# Pairing a minibinder with an exposed strand of a DUF2835 protein

An exposed β-strand offers backbone hydrogen bonds to any partner, but water can satisfy them too. A binder has to pay for displacing that water and also fit its side chains to a surface where hydrocarbon and charge lie close together. That was the problem posed by this site on a DUF2835 domain-containing protein from unclassified Gammaproteobacteria.

The target sequence was: MPRKFKFNLKLSAEKVQHIYGGQARYILVYTDDGISLQLPASNFRQYVTERGIHGQFEVEIDDKNKLISLRII

The starting minibinder, 75 residues long, was: MAFFSFNRGGRPVVILMSNPSDEAVRALIRDLRRIAGSREGVEELLREMYEQLREDDPEEADEYYEIWRRILDEQ

Predicted structure:
Amino acid sequence: MPRKFKFNLKLSAEKVQHIYGGQARYILVYTDDGISLQLPASNFRQYVTERGIHGQFEVEIDDKNKLISLRII
Amino acid sequence: MAFFSFNRGGRPVVILMSNPSDEAVRALIRDLRRIAGSREGVEELLREMYEQLREDDPEEADEYYEIWRRILDEQ
Repeated sequence: MPRKFKFNLKLSAEKVQHIYGGQARYILVYTDDGISLQLPASNFRQYVTERGIHGQFEVEIDDKNKLISLRII
Repeated sequence: MAFFSFNRGGRPVVILMSNPSDEAVRALIRDLRRIAGSREGVEELLREMYEQLREDDPEEADEYYEIWRRILDEQ
């Protein structure tokens, strides 16, 4: 059964460089409800700007914790 | 929002926590116990994470550390 979660990101450009420069494959996100999400780092790349990554996100995952959708809300 | 990274097995482990609710911190500590294998190892990781946070926002780092210690002490 798919699930949706919301979380905020406020990452400076320096931190974004550490994620991708260090070749991180996944980002572990802890939701307000205590769910641990293992999200592919590549799926956040489209939201990278000169300021880093900023915004409130909604993620939808399947029952194997695989990403269905990621969007800014 | 808290961002941490540390190396494990030659790869970065990247952690994001947007809000340090009790539920989020319990999930984090559960994962850290699996990663570190001991309470002492968890404490070392939390100390490293605290030091990373205080570089960006000392007030936020103190808030997270207080919550982490409380939840860790609950066992």

All structures and effects on binding were computed, and none was measured. In the starting model, the binder's second strand paired with the backbone of target Leu28 and Tyr30, while its first helix lay over that tyrosine's ring. Each variant was made from the running best, initially the starting design.

## 1. Valine in place of Ala27

Ala27, in the binder's first helix, rested against target Tyr30 and Gly34. The model suggested that valine made little difference to recognition, so the starting design stayed. Valine reached the same neighbours, while binder Asp31 lost its hydrogen bond to target Ser36. The extra methyl groups apparently found nothing useful to bury.

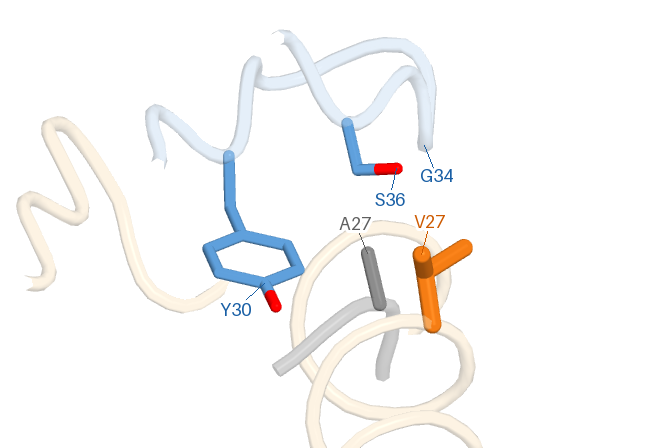
Valine (orange) in place of binder Ala27 (gray), with target Tyr30, Gly34 and Ser36 in blue. Here and below, any dashes link polar atoms that lie close in one sampled model; the text counts only contacts that most of the models share.

## 2. Isoleucine in place of Val14

Val14, on the pairing strand, touched target Ile19 and Ile27 and bonded through its backbone to target Leu28. The isoleucine variant was predicted to bind more tightly and became the running best.

Isoleucine kept those partners. Elsewhere, binder Ser18 gained a hydrogen bond to target Asp32, and binder Leu16 lost touch with target Leu9. The added carbon probably filled the hydrophobic patch more completely while preserving the β-branching that suits a strand.

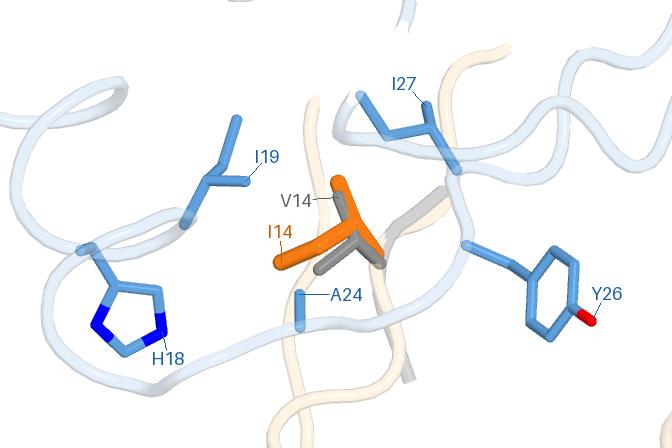
Isoleucine in place of binder Val14, near target Ile19, Ala24 and Ile27.

## 3. Proline in place of Glu23

Glu23, early in the first helix, lay against target Asp33. Compared with the running best, proline produced equivalent predicted binding and was not kept. It maintained that contact, although the bond from binder Ser18 to target Asp32 disappeared. Proline is often tolerated in a helix's opening turn, which may explain the indifference.

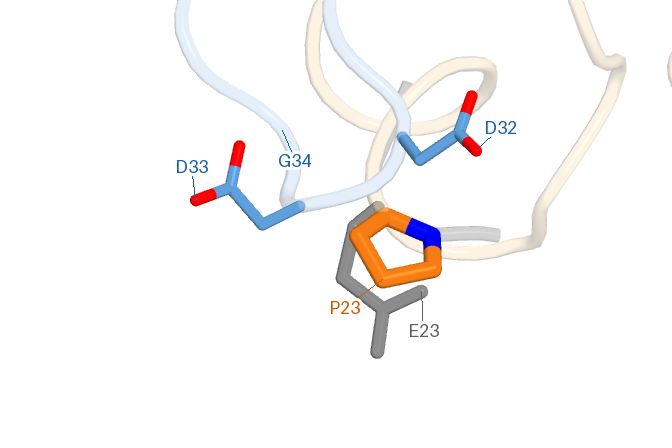
Proline in place of binder Glu23, beside target Asp32, Asp33 and Gly34.

## 4. Tyrosine in place of Pro12, isoleucine in place of Leu16

On the pairing strand, Pro12 touched target Gly22 and Ala24, and Leu16 touched target Ile27 and Val29. Judged against the running best, the pair diminished predicted binding and was dropped.

Tyrosine additionally reached target His18 and isoleucine reached target Leu9, but binder Arg11 lost its hydrogen bond to the backbone of target Gln23. That loss may have outweighed the added packing, though neither change could be blamed individually.

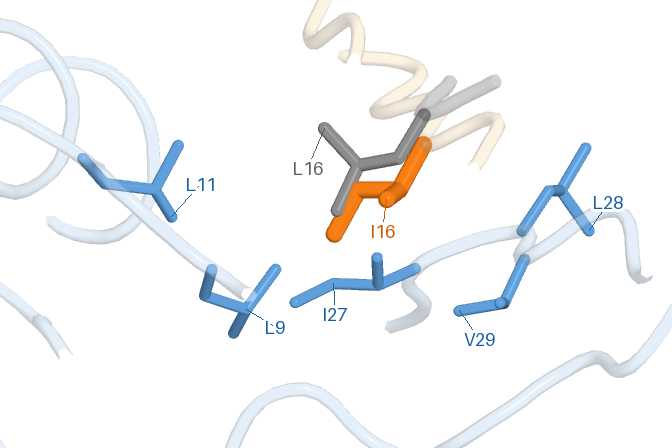
Isoleucine in place of binder Leu16, among target Leu9, Leu11, Ile27 and Val29.

## 5. Glutamine in place of Arg11, alanine in place of Ile14

Arg11, also on the pairing strand, bonded to the backbone of target Gln23 and lay against target Arg25 despite their shared charge. Binder Ile14 bridged target Ile19 and Ile27. In the model, this variant underperformed the running best.

Glutamine found no lasting partner, and alanine kept target Ile27 but no longer reached Ile19. Any relief of repulsion was probably too small to offset the lost bonding and burial.

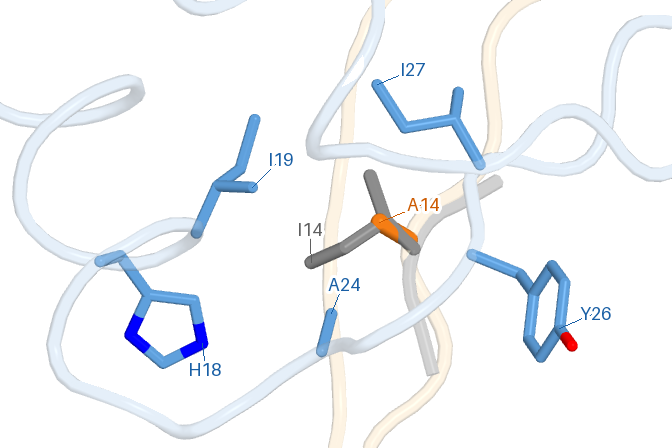
Alanine in place of binder Ile14, near target Ile19, Ala24 and Ile27.

## 6. Glutamate in place of Leu16

Leu16 sat against target Ile27 and Val29, its backbone paired with target Leu28 and Tyr30. The model suggested that glutamate hindered recognition, so leucine remained. The pairing survived, but the side chain traded its hydrophobic partners for target Leu9. Dehydrating a carboxylate in such oily surroundings was the likely cost.

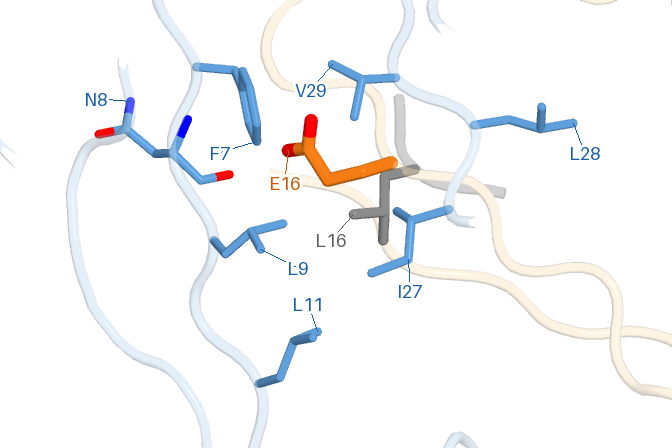
Glutamate in place of binder Leu16, among target Leu9, Leu11, Ile27 and Val29.

## 7. Tyrosine in place of Ser5

Ser5, on the binder's first strand, hydrogen-bonded to target His18. The tyrosine variant was predicted to bind less tightly than the running best. Tyrosine still bonded to the histidine and now leaned against it too, so the contacts did not explain the decline.

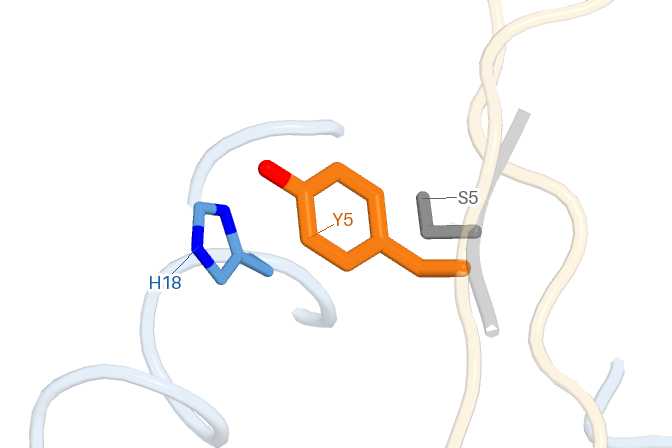
Tyrosine in place of binder Ser5, beside target His18.

## 8. Methionine in place of Ile14

Ile14 held its branched side chain against target Ile19 and Ile27. Compared with the running best, methionine produced much looser predicted binding.

It kept target Ile19 but exchanged Ile27 for Ala24, and binder Arg11 lost its hold on target Gln23 and Arg25. Alongside the valine and alanine results, this suggested that position 14 needed a branched shape spanning both target isoleucines, which a flexible, unbranched chain supplied poorly.

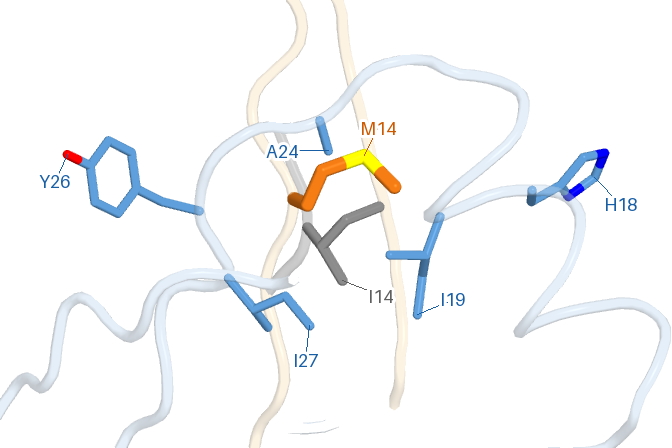
Methionine in place of binder Ile14, near target Ile19, Ala24 and Ile27.

## 9. Arginine in place of Glu63

Glu63, in the third helix, had no persistent contact with the target. Judged against the running best, the charge reversal left predicted binding essentially unchanged and was not adopted. Arginine found no partner either, presumably because it lay too far from the interface.

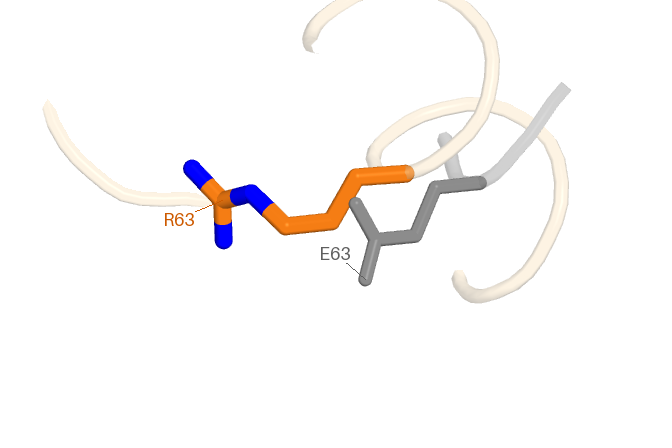
Arginine in place of binder Glu63, with no target residue near enough to draw.

## 10. Aspartate in place of Ser21

Ser21, in the loop after the pairing strand, bonded to the backbone of target Asp32. Aspartate roughly matched the running best in the model, and serine stayed.

The new carboxylate lay against the like-charged target Asp32, while binder Ser18 gained a backbone hydrogen bond with target Tyr30. Gains and losses around the loop may have cancelled.

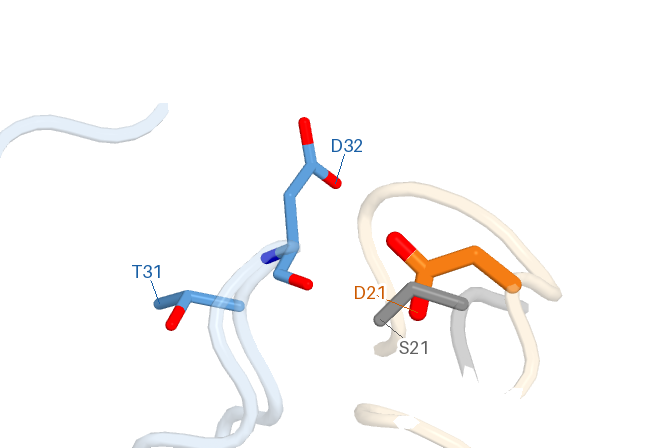
Aspartate in place of binder Ser21, beside target Thr31 and Asp32.

## 11. Arginine in place of Phe3

Phe3, on the first strand, covered Lys15 and Ile19 of the target's helix. The model suggested that arginine severely hindered recognition, and it was discarded.

Arginine turned toward target Lys10 and Leu11, bonding to the lysine's backbone, and binder Ser5 lost its bond to target His18. The new polar contact was apparently a poor substitute for an aromatic ring against the helix.

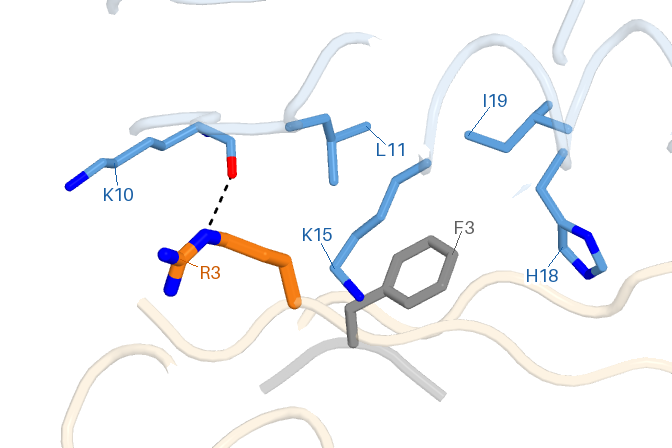
Arginine in place of binder Phe3, with target Lys10, Leu11, Lys15, His18 and Ile19.

## 12. Leucine in place of Pro12, isoleucine in place of Leu16, serine in place of Asn19

Pro12 touched target Gly22 and Ala24, Leu16 touched target Ile27 and Val29, and the binder's loop residue Asn19 rested on target Asp32. This variant was predicted to bind more tightly, and all three changes entered the running best.

Leucine kept proline's partners, isoleucine met target Leu9, Leu11 and Ile27, and serine hydrogen-bonded to target Asp32. Binder Ser18 also paired with the backbone of target Tyr30, although bonds to target Gln23 and Ser36 were lost. Extended pairing may have helped, but no single change could take credit, particularly as the same isoleucine had appeared in variant 4.

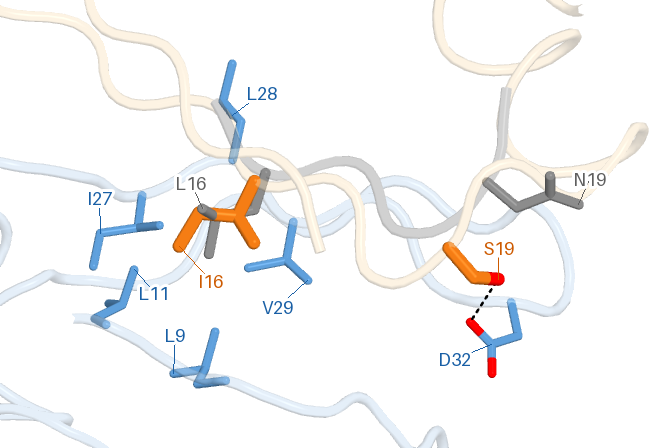
Isoleucine in place of binder Leu16 and serine in place of Asn19, with target Leu9, Leu11, Ile27 and Asp32.

## 13. Glutamine in place of Arg11, lysine in place of Ser18

Arg11 still lay against target Arg25, and Ser18, just beyond the strand, paired with the backbone of target Tyr30. Compared with the running best, these changes produced far looser predicted binding.

Glutamine only grazed target Gln23 and Arg25. Lysine kept the pairing, touched target Phe7 and bonded to the backbone of target Lys6, while binder Met1 slid off target Lys10 and Leu11. Added positive charge near a lysine may have hurt, but so may the removal of Arg11, shared with variant 5.

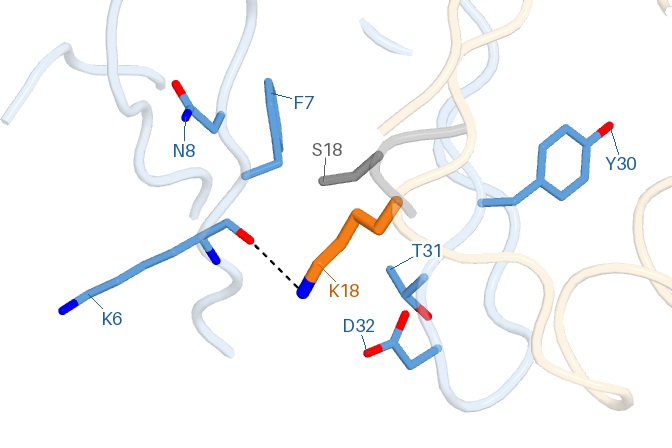
Lysine in place of binder Ser18, near target Lys6, Phe7 and Tyr30.

## 14. Glutamine in place of Ser18

Ser18 engaged the target only through its backbone, at target Tyr30. Judged against the running best, glutamine conferred improved predicted binding and was carried forward.

It preserved the pairing, settled against target Phe7, Asn8 and Thr31, and bonded to that asparagine's backbone. Binder Asp31 also recovered its bond to target Ser36. A longer, neutral side chain seemed able to use a surface beyond serine's reach.

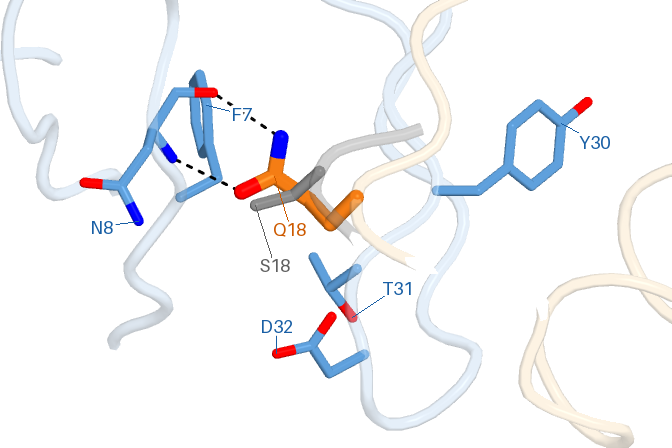
Glutamine in place of binder Ser18, near target Phe7, Asn8, Tyr30 and Thr31.

## 15. Tyrosine in place of Val13, phenylalanine in place of Ile16, tyrosine in place of Asp56

On the pairing strand, Val13 brushed target Leu28 and Ile16 nestled among target Leu9, Leu11 and Ile27. Binder Asp56, in the second helix, formed a salt bridge with target Lys15. This set fell far short of the running best in the prediction.

The model could not place the binder reliably, leaving no new contacts to interpret. Crowding by the rings and loss of the salt bridge were both plausible causes.

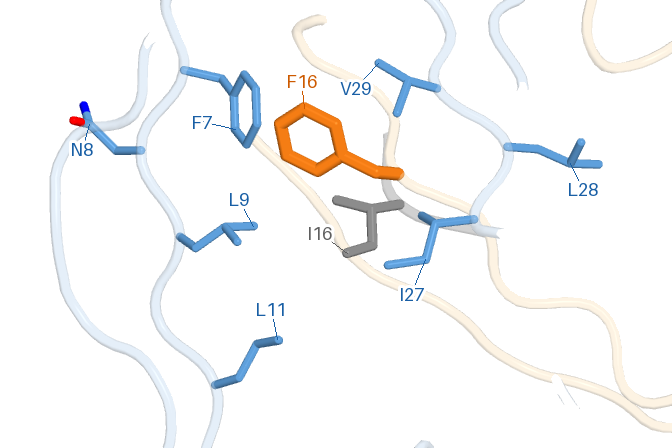
Phenylalanine in place of binder Ile16, with target Leu9, Leu11, Ile27 and Val29.

## 16. Proline in place of Glu23, glutamate in place of Asp56

Glu23 now only skimmed target Asp33 and Gly34, while binder Asp56 paired with target Lys15. The model suggested that these changes enhanced recognition, and both joined the running best.

Proline settled on target Asp33, glutamate kept the salt bridge, and binder Ala27 regained target Gly34. Proline may have steadied the helix start, and glutamate may have reached the lysine more easily. Proline alone had been neutral, but in an earlier background, so their shares remained uncertain.

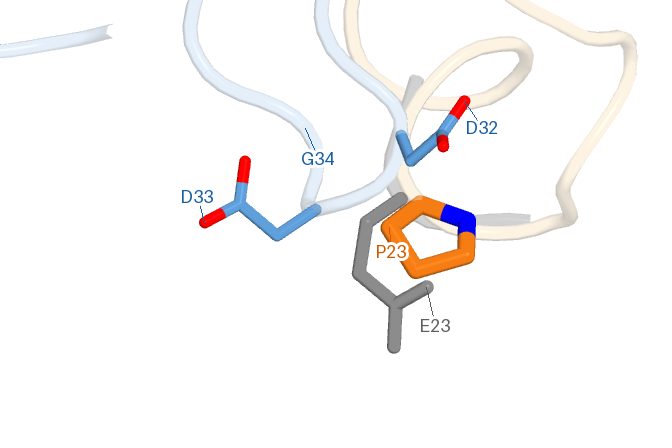
Proline in place of binder Glu23, beside target Asp32, Asp33 and Gly34.

## 17. Asparagine in place of Ile16

Ile16 occupied the patch formed by target Leu9, Leu11 and Ile27. The asparagine variant was predicted to bind less tightly than the running best and was dropped. Its backbone pairing persisted, but its side chain retained only target Leu9. As with glutamate, a polar group seemed ill suited here, even without a charge.

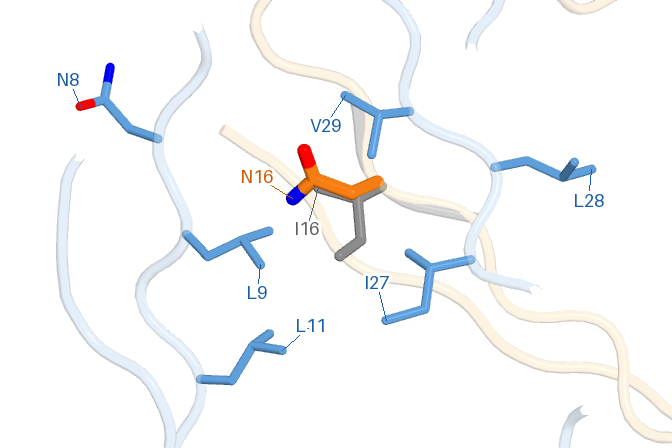
Asparagine in place of binder Ile16, among target Leu9, Leu11 and Ile27.

## 18. Leucine in place of Ile15, arginine in place of Leu28, methionine in place of Asp31

These binder residues converged on target Tyr30, Ile15 from the pairing strand and the others from the first helix. Ile15 also touched the target's own Leu28, and binder Asp31 hydrogen-bonded to target Tyr30 and Ser36. Compared with the running best, the changes produced much looser predicted binding.

No trustworthy arrangement of the complex emerged. Disrupting the tyrosine's surroundings was the likely cause, though the three effects could not be separated.

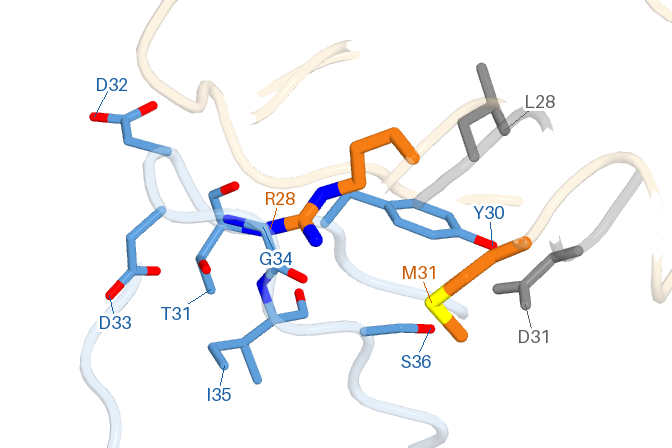
Methionine in place of binder Asp31 and arginine in place of binder Leu28, laid onto the earlier design's pose near target Tyr30, Gly34 and Ser36.

## The resulting design

Variant 16 was the best overall, with a confidently modelled interface and far better predicted binding than the start. It differed from the starting binder by Leu12, Ile14, Ile16, Gln18, Ser19, Pro23 and Glu56.

Its sequence was: MAFFSFNRGGRLVIIIMQSPSDPAVRALIRDLRRIAGSREGVEELLREMYEQLREEDPEEADEYYEIWRRILDEQ

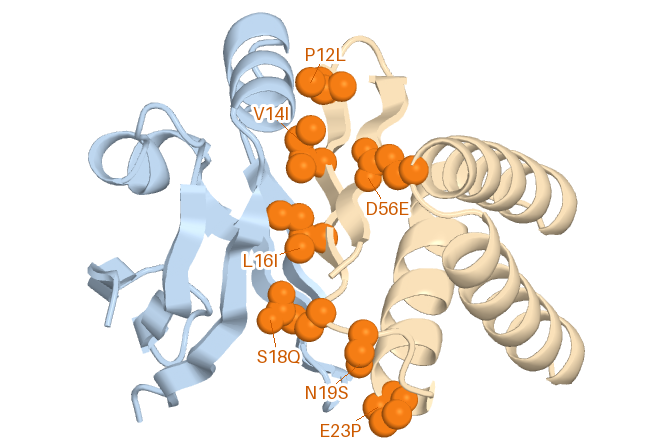
The final complex, with the target pale blue, the binder pale orange and side chains that differ from the start as orange spheres.

## What the target wanted from a binder

The predictions favored a strand paired with target Leu28 and Tyr30 and carrying branched aliphatic side chains. Isoleucine did best at binder position 14, spanning target Ile19 and Ile27, while isoleucine or leucine suited position 16. On one flank, binder Phe3 covered the target's helix, and an acid at position 56 met target Lys15. On the other, the binder's hydrophobic Ile15, Met17, Ala27 and Leu28 surrounded target Tyr30, with binder Asp31 supplying hydrogen bonds.

Beyond the strand, the model favored neutral polar residues, most clearly glutamine at position 18. Binder Leu12, Ile16, Ser19, Pro23 and Glu56 appeared in improvements only as parts of combinations.

The predictions argued against polar side chains at binder position 16, methionine at 14, arginine at 3 and tyrosine at 5. Less specifically, they disfavored combinations that removed binder Arg11, added aromatic bulk to the pairing strand or disturbed the residues around target Tyr30. Backbone pairing often survived in variants predicted to bind worse, so the fit of the side chains around it appeared to be what distinguished the better designs.